# An antibody Fv against PurS

The target is the bacterial phosphoribosylformylglycinamidine synthase subunit PurS.

Target sequence: MKAVVKIWLKNGVLDSQGKATYHTIRTMGYSDIVKDIKIDKLINIELNDIDKKTAIVKVDKMCQDMLVNTVIEDYSIDIV

Starting Fv, with each chain numbered sequentially: VH: EVQLVESGGGLVQPGGSLRLSCAASGFTLSSYLMHWVRQAPGKGLEWVASIYASDGDTSYADSVKGRFTISADTSKNTAYLQMNSLRAEDTAVYYCARGNVPGYYSGSGIGAAYWGQGTLVTVSS VL: DIQMTQSPSSLSASVGDRVTITCRASQSEYIRVAWYQQKPGSAPSLLIYSDDSLQSGVPSRFSGSRSGTDFTLTISSLQPEDFATYYCQQEDYDNRLTFGQGTKVEIK

Predicted starting complex, target first:
């Protein structure tokens, strides 16, 4: 089984990589169609087969302990 | 713009059935946990059911389990609540709500940021 | 099922007062709490998510905190628009939601 963790910056937190990418894309001639660019993270975690609830609990702990900076980031977990 | 519009409420006799609809716009319904929450007149909020349409996972409050069915039609971007064997205590305004963040488990995003206007269900003889 | 005991059920306060509302969960593990404001005739509005995170557009006078199984919503300086009913809500890992019974904040 696999867990997919999506991580993005909270509202009001500066996405410096997204801003830099956006500015570059504008100078390349896309400013008429591109309103904004945001850079998010996606973490794929391969898991042993366990029940879905146990997987969510353990992956959430990994997020809180290490994978996510919960001061500036939000996240969600899917089990596939 | 994110919008949720409930419909299908009305007056029904005890033992009857109704189907509520929650038409979603401004987001892909299957990407979010969707909830039905009800509020009896003059009372607090009571969770009814949730669905994650991407995998079809559902949850129900004990008070409605076996009588109510939550479902979604992703092609119509609409969630439904089928209510059977209605009782007087089911009388309430029924709200549709969307989870704050996408995904099966909201992680740091516990709570519902978007709510519909509600639809009134009255169960009375 | 996790129970949420919200207190007080009502309170009276004046503009400028510090207001504290508490929810106690029946267990300490695997819970996070959201706080909502509801005015008559309207749907609830999310104030605080995941214990202490301020929802976008919510004034900074609102704050949330936790200590063990006790969760607190604080309004640091009550404003006229803050007279409303407040609810705490938890979600467990099975996506089951539980609301507190509500706290009505009234003008004194």
């Amino acid at each position: 089984m696999k867990a997919v963790v999506k991580i993005w910056l909270k509202n009001g937190v500066l996405d410096s990589q997204g801003k830099a990418t956006y500015h570059t894309i504008r100078t390349m001639g896309y400013s008429d169609i591109v309103k904004d660019i945001k850079i998010d993270k996606l973490i794929n975690i391969e898991l042993n087969d366990i029940d879905k609830k146990t997987a969510i609990v353990k992956v959430d702990k990994m997020c809180q302990d290490m994978l996510v900076n919960t001061v500036i980031e939000d996240y969600s977990i899917d089990i596939v | 713009e994110v919008q949720l519009v409930e419909s299908g409420g009305g007056l029904v006799q005890p033992g009857g059935s109704l189907r509520l609809s929650c038409a979603a716009s401004g987001f892909t319904l299957s990407s979010y946990l969707m909830h039905w929450v009800r509020q009896a007149p003059g009372k607090g909020l009571e969770w009814v059911a949730s669905i994650y349409a991407s995998d079809g996972d559902t949850s129900y409050a004990d008070s409605v389990k076996g009588r109510f069915t939550i479902s979604a039609d992703t092609s119509k971007n609409t969630a439904y609540l089928q209510m059977n064997s209605l009782r007087a205590e089911d009388t309430a305004v029924y709200y549709c709500a969307r989870g704050n963040v996408p995904g099966y488990y909201s992680g740091s995003g516990i709570g519902a940021a978007y709510w519909g206007q509600g639809t009134l269900v009255t169960v009375s003889s | 099922d996790i129970q949420m005991t919200q207190s007080p059920s009502s309170l009276s306060a004046s503009v400028g007062d510090r207001v504290t509302i508490t929810c106690r969960a029946s267990q300490s593990e695997y819970i996070r709490v959201a706080w909502y404001q509801q005015k008559p005739g309207s749907a609830p509005s999310l104030l605080i998510y995941s214990d202490d995170s301020l929802q976008s557009g919510v004034p900074s006078r609102f704050s949330g905190s936790r200590s063990g199984t006790d969760f607190t919503l604080t309004i640091s300086s009550l404003q006229p628009e803050d007279f409303a009913t407040y609810y705490c809500q938890q979600e467990d890992y099975d996506n089951r939601l539980t609301f507190g019974q509500g706290t009505k904040v009234e003008i004194k």

Every structure and outcome described here is a prediction, and none rests on a binding measurement.

## CDR-H3 and its neighboring loops

Step 1 combines heavy-chain Gly103Asp with light-chain Arg32Leu and underperforms the starting design, our first parent, by a wide margin in silico. No reliable pose emerges. Leucine cannot replace the CDR-L1 arginine's salt bridge to target Asp60 or its hydrogen bond to target Tyr75. In CDR-H3, Gly103 grazes target Asp78, so an aspartate there may be repelled.

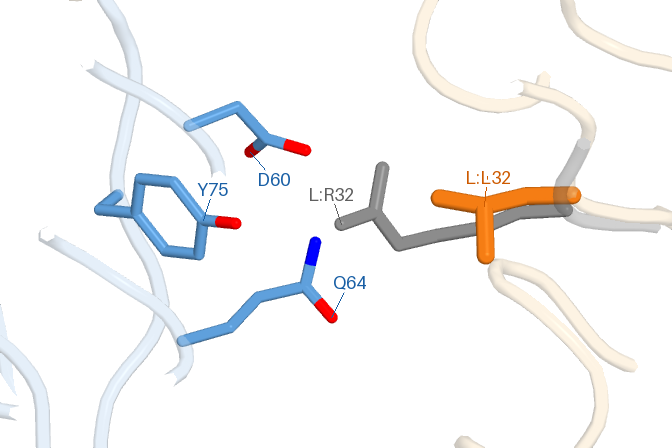
Light-chain Arg32Leu overlaid on the parent's pose near target Asp60, Gln64 and Tyr75, with the old side chain gray, the new orange and target residues blue. Dashes in these pictures mark polar contacts in a single prediction; the description keeps to bonds found in a majority of the models.

With heavy-chain Tyr52His/Ser108Ile, step 2 roughly matches the parent in silico and is not kept. Tyr52 in CDR-H2 hydrogen-bonds to target Asp78, and Ser108 in CDR-H3 to target Asp74 and the Tyr75 backbone. Neither replacement holds a steady contact, so these bonds appear dispensable here.

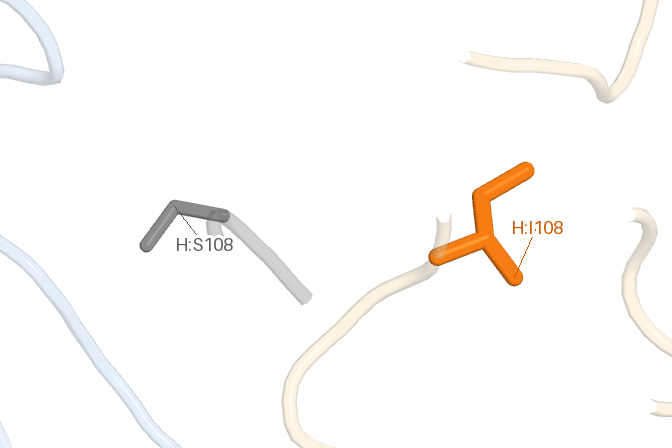
Heavy-chain Ser108Ile with the parent overlaid on the new pose and no target residue close enough to draw.

Step 3, heavy-chain Gly107Ser with light-chain Ser53Arg, outperforms the parent in silico and replaces it. Where glycine only brushed the target, Ser107 packs against target Tyr75, pairs with its backbone and hydrogen-bonds to target Asp74. In CDR-L2, Arg53 trades a hydrogen bond to target Lys10 for a salt bridge to Asp74, despite sitting near the lysine's positive charge. Light-chain Tyr49 lets go of Asp74, while heavy-chain Tyr105 and Ser106 gain hydrogen bonds to target Asp60 and the Tyr75 backbone, respectively. Either mutation could account for the gain.

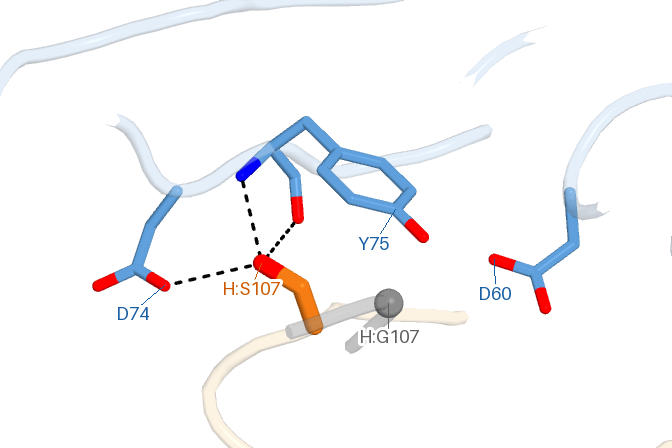
Heavy-chain Gly107Ser with target Asp60, Asp74 and Tyr75.

## Between the target's helix and strand

Heavy-chain Tyr104His/Tyr105Met, step 4, underperforms badly in silico, with no dependable pose. In the parent, Tyr104 lies against Lys52 and Ile56 of the target helix, while Tyr105 covers target Ile56, Asp60 and Ile77 and pairs with the Ile77 backbone. A smaller, more polar ring and a flexible thioether probably fill this surface poorly.

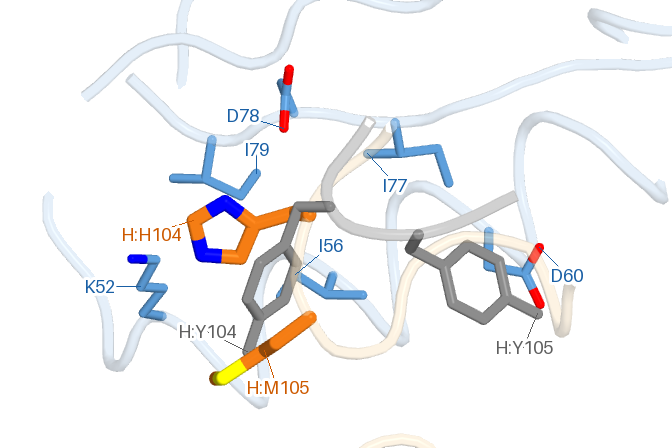
Heavy-chain Tyr104His/Tyr105Met with target Lys52, Ile56, Asp60, Ile77, Asp78 and Ile79.

In step 5, heavy-chain Tyr52Asp and light-chain Tyr93Phe together underperform severely in silico. The model cannot place this variant with confidence. Asp52 would bring a negative charge toward target Asp78. Phe93 in CDR-L3 keeps the ring that lies along the target helix but lacks the hydroxyl that bonds to target Asp60. The two effects cannot be separated.

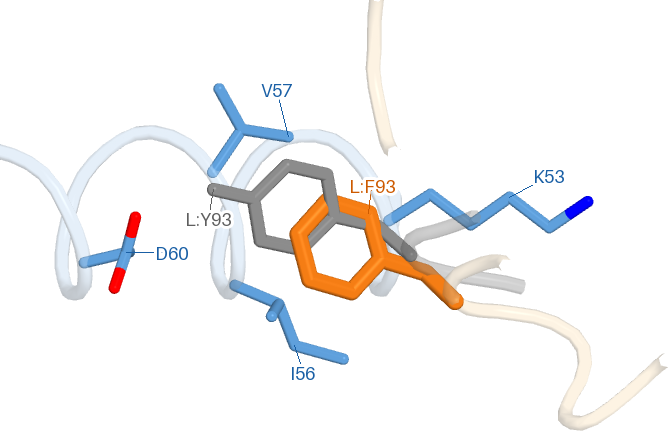
Light-chain Tyr93Phe with target Lys53, Ile56, Val57 and Asp60.

Step 6 tries heavy-chain Tyr104Phe/Tyr105Asp, which falls far below the parent in silico. The pose is again uncertain. Phenylalanine preserves the ring at 104, so I suspect Asp105 more: it would put a carboxylate between the target's hydrophobic isoleucines and its acidic Asp60.

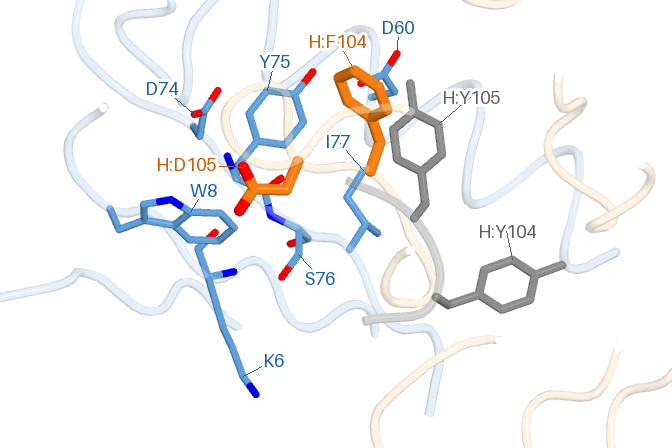
Heavy-chain Tyr104Phe/Tyr105Asp overlaid on the parent's pose, with target Lys6, Trp8, Asp60, Asp74, Tyr75, Ser76 and Ile77.

For heavy-chain Gly103Val/Tyr105Phe, step 7, the in silico result is a large underperformance. No convincing complex forms. Phe105 gives up the hydroxyl that reaches target Asp60, while Val103 adds a branched side chain near the target strand, where the loop may need glycine's small size or backbone freedom.

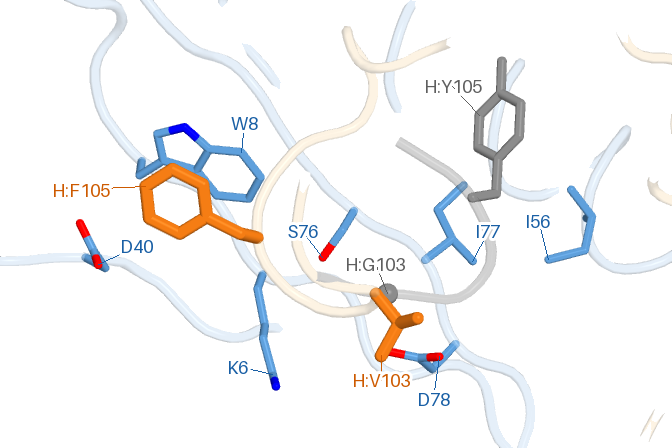
Heavy-chain Gly103Val/Tyr105Phe overlaid on the parent's pose, with target Lys6, Trp8, Asp40, Ile56, Ser76, Ile77 and Asp78.

Step 8, heavy-chain Gly103Lys/Ser107Val, also underperforms heavily in silico. Lysine might seem to suit the nearby target Asp78, yet no trustworthy pose results. Valine also lacks the hydroxyl that Ser107 offers to target Asp74 and Tyr75, so either mutation could be responsible.

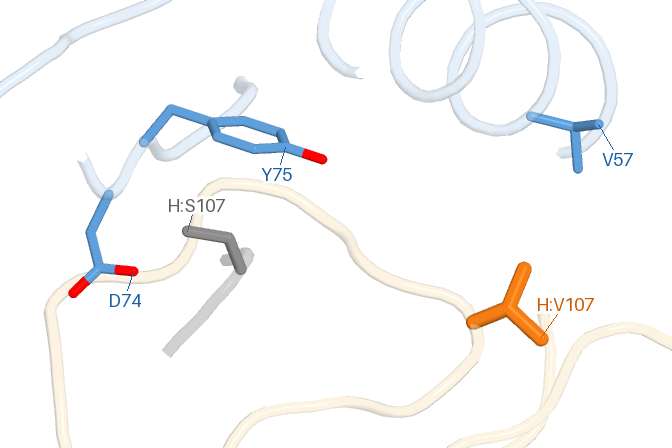
Heavy-chain Ser107Val overlaid on the parent's pose, with target Val57, Asp74 and Tyr75.

Pairing heavy-chain Tyr105Phe with light-chain Tyr30Arg in step 9 gives a design that outperforms in silico and becomes the parent. Phe105 retains the packing and backbone pairing but loses the hydrogen bond to target Asp60. Arg30 in CDR-L1 gives up tyrosine's packing on target Val57 without finding a steady partner, and heavy-chain Ser106 and Ser108 lose hydrogen bonds to the target strand. These contacts do not explain the gain. Phe105 is evidently tolerated, though, which points to Val103 as the problem in step 7.

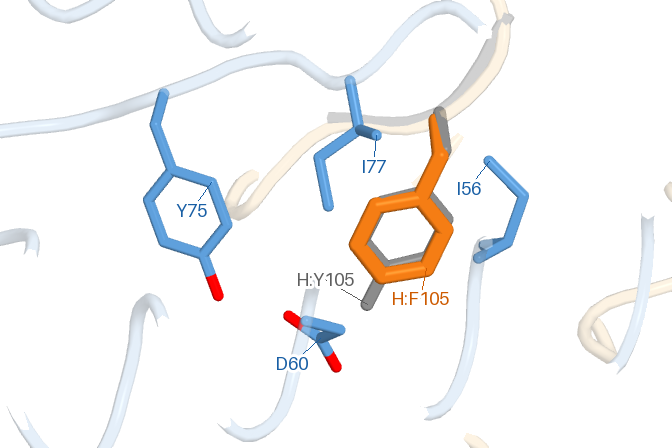
Heavy-chain Tyr105Phe with target Ile56, Asp60, Tyr75 and Ile77.

## Around the rim

Step 10 makes heavy-chain Tyr52Asn/Val101Leu and underperforms sharply in silico. It yields no reliable pose. Asparagine may be too short to reproduce Tyr52's contact with target Asp78, although step 2 tolerated losing it. Val101 has no steady target contact in this parent, so a larger leucine might instead disturb CDR-H3 itself.

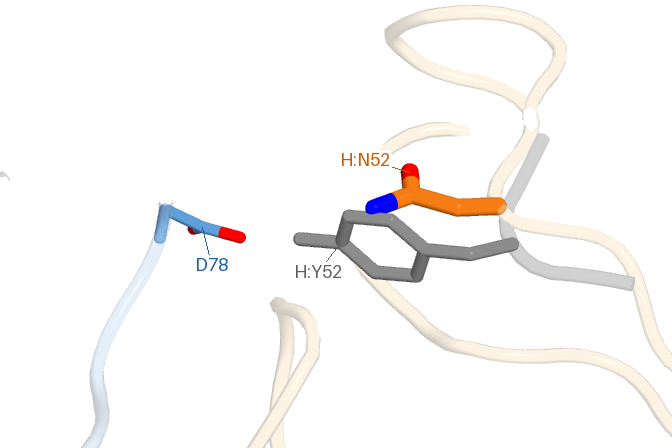
Heavy-chain Tyr52Asn with target Asp78.

Heavy-chain Ser31Asn with light-chain Glu91Gln, step 11, underperforms the parent in silico. Neither position, in CDR-H1 and CDR-L3 respectively, steadily touches the target before or after, and heavy-chain Ser106 even regains its bond to the target Tyr75 backbone. The contacts leave this decline unexplained.

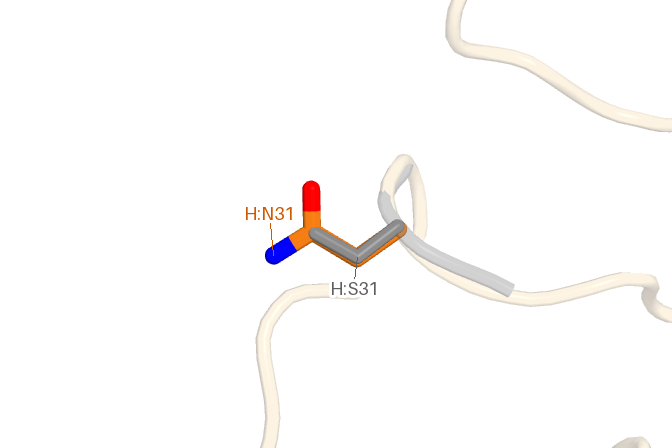
Heavy-chain Ser31Asn, with no target residue close enough to draw.

## CDR-H3 from tip to base

In silico, the heavy-chain Tyr104Lys/Phe105Trp of step 12 underperforms by a long way. The complex still forms, with Trp105 keeping the packing and adding a hydrogen bond to target Asp60. Lys104 still touches target Ile56, but its backbone bond moves from target Asp78 to Ile77, and its charge sits close to target Lys52. Repulsion in place of aromatic packing is a plausible cause, though tryptophan's bulk may contribute.

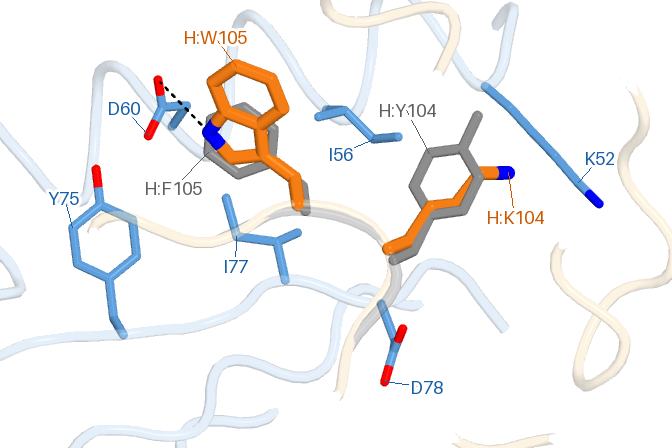
Heavy-chain Tyr104Lys/Phe105Trp with target Lys52, Ile56, Asp60, Tyr75, Ile77 and Asp78.

Step 13 introduces heavy-chain Tyr104Asn/Ser107Tyr and greatly underperforms in silico, leaving the pose undetermined. Asparagine removes the ring that covers target Lys52 and Ile56, while tyrosine probably crowds the spot where serine fits against the target strand.

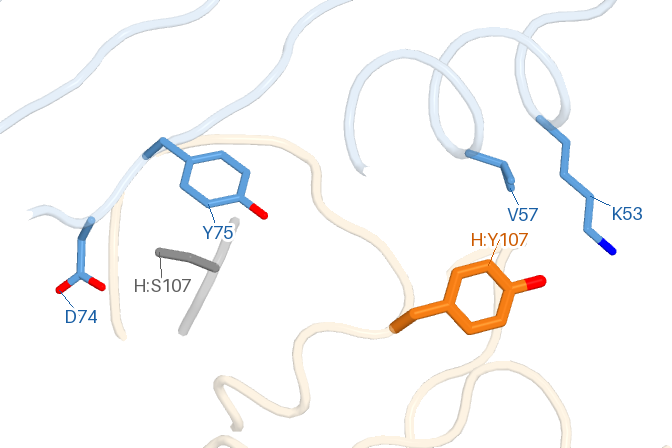
Heavy-chain Ser107Tyr overlaid on the parent's pose, with target Lys53, Val57, Asp74 and Tyr75.

Heavy-chain Ile110Ser/Ala112Leu, step 14, outperforms the parent in silico and is carried forward. Both positions lie toward the base of CDR-H3 and have no steady target contact in either form. Better support for the loop is possible, but the contacts offer no explanation.

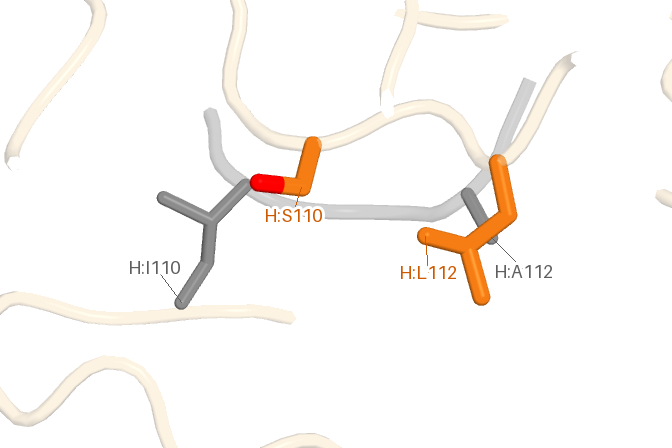
Heavy-chain Ile110Ser/Ala112Leu, with no target residue close enough to draw.

At step 15, heavy-chain Gly103Pro/Phe105Tyr underperforms drastically in silico. No credible pose is found. Tyrosine at 105 served earlier parents, so proline is the likelier cause. It would restrict the backbone just where Gly103 skims target Ser76 and Asp78.

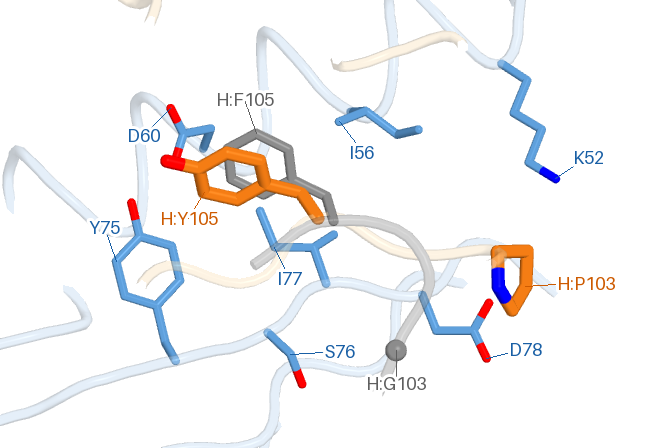
Heavy-chain Gly103Pro/Phe105Tyr with target Lys52, Ile56, Asp60, Tyr75, Ser76, Ile77 and Asp78.

Step 16 joins heavy-chain Phe105Pro to light-chain Arg30Glu, and the pair strongly underperforms in silico. The pose shifts. Proline, lacking both an aromatic ring and a backbone NH, only grazes target Ile56, and heavy-chain Ser107 loses its bonds to the target Tyr75 backbone. In this parent Arg30 has a salt bridge to target Asp60 and a hydrogen bond to Tyr75; Glu30 turns to target Lys53 and Val57 instead. New bonds from heavy-chain Tyr104 and Ser107 apparently do not compensate.

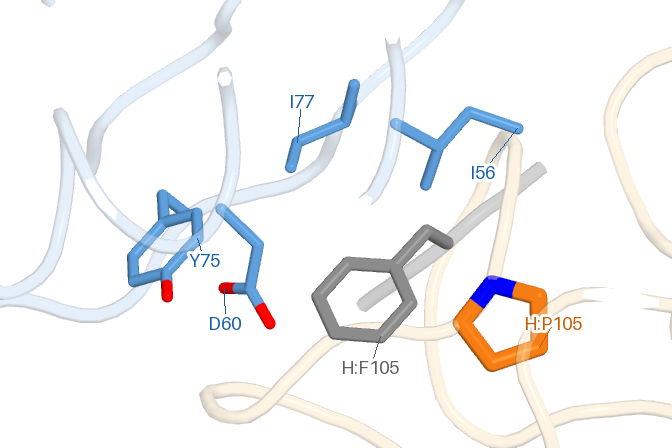
Heavy-chain Phe105Pro with target Ile56, Asp60, Tyr75 and Ile77.

## The interface as a whole

The best design comes from step 14 and carries heavy-chain Tyr105Phe/Gly107Ser/Ile110Ser/Ala112Leu and light-chain Tyr30Arg/Ser53Arg. It far outperforms the start in silico, with a confidently modelled interface.

Its sequence: VH: EVQLVESGGGLVQPGGSLRLSCAASGFTLSSYLMHWVRQAPGKGLEWVASIYASDGDTSYADSVKGRFTISADTSKNTAYLQMNSLRAEDTAVYYCARGNVPGYFSSSGSGLAYWGQGTLVTVSS VL: DIQMTQSPSSLSASVGDRVTITCRASQSERIRVAWYQQKPGSAPSLLIYSDDRLQSGVPSRFSGSRSGTDFTLTISSLQPEDFATYYCQQEDYDNRLTFGQGTKVEIK

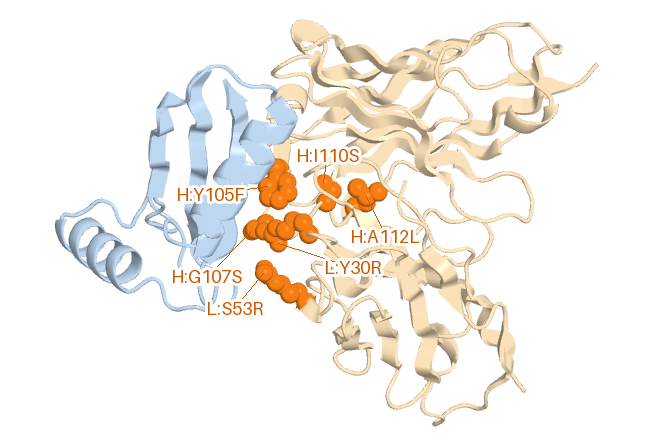
The final complex, with the target pale blue, the binder pale orange and side chains that differ from the start as orange spheres.

The predictions favor a CDR-H3 that pairs with the target strand at Tyr75, Ile77 and Asp78 while laying aromatic rings against the helix around Ile56. On the heavy chain, that means glycine at 103, tyrosine at 104, phenylalanine or tyrosine at 105 and a small hydrogen-bonding serine at 107. Val101 adds packing on target Trp8, and Tyr52 meets target Asp78.

Around this core, the models favor complementary charges. Light-chain Arg30 and Arg53 meet target Asp60 and Asp74, heavy-chain Asp55 and Asp57 meet target Lys52, and light-chain Asp94 meets target Lys53. Light-chain Tyr93 supplies both a ring for the helix and a hydroxyl for Asp60.

They disfavor replacing heavy-chain Gly103 or Tyr104, putting a nonaromatic residue at 105, enlarging 107, or placing acids beside target Asp60 and Asp78. Because the mutations came in pairs, these preferences for individual positions remain inferences.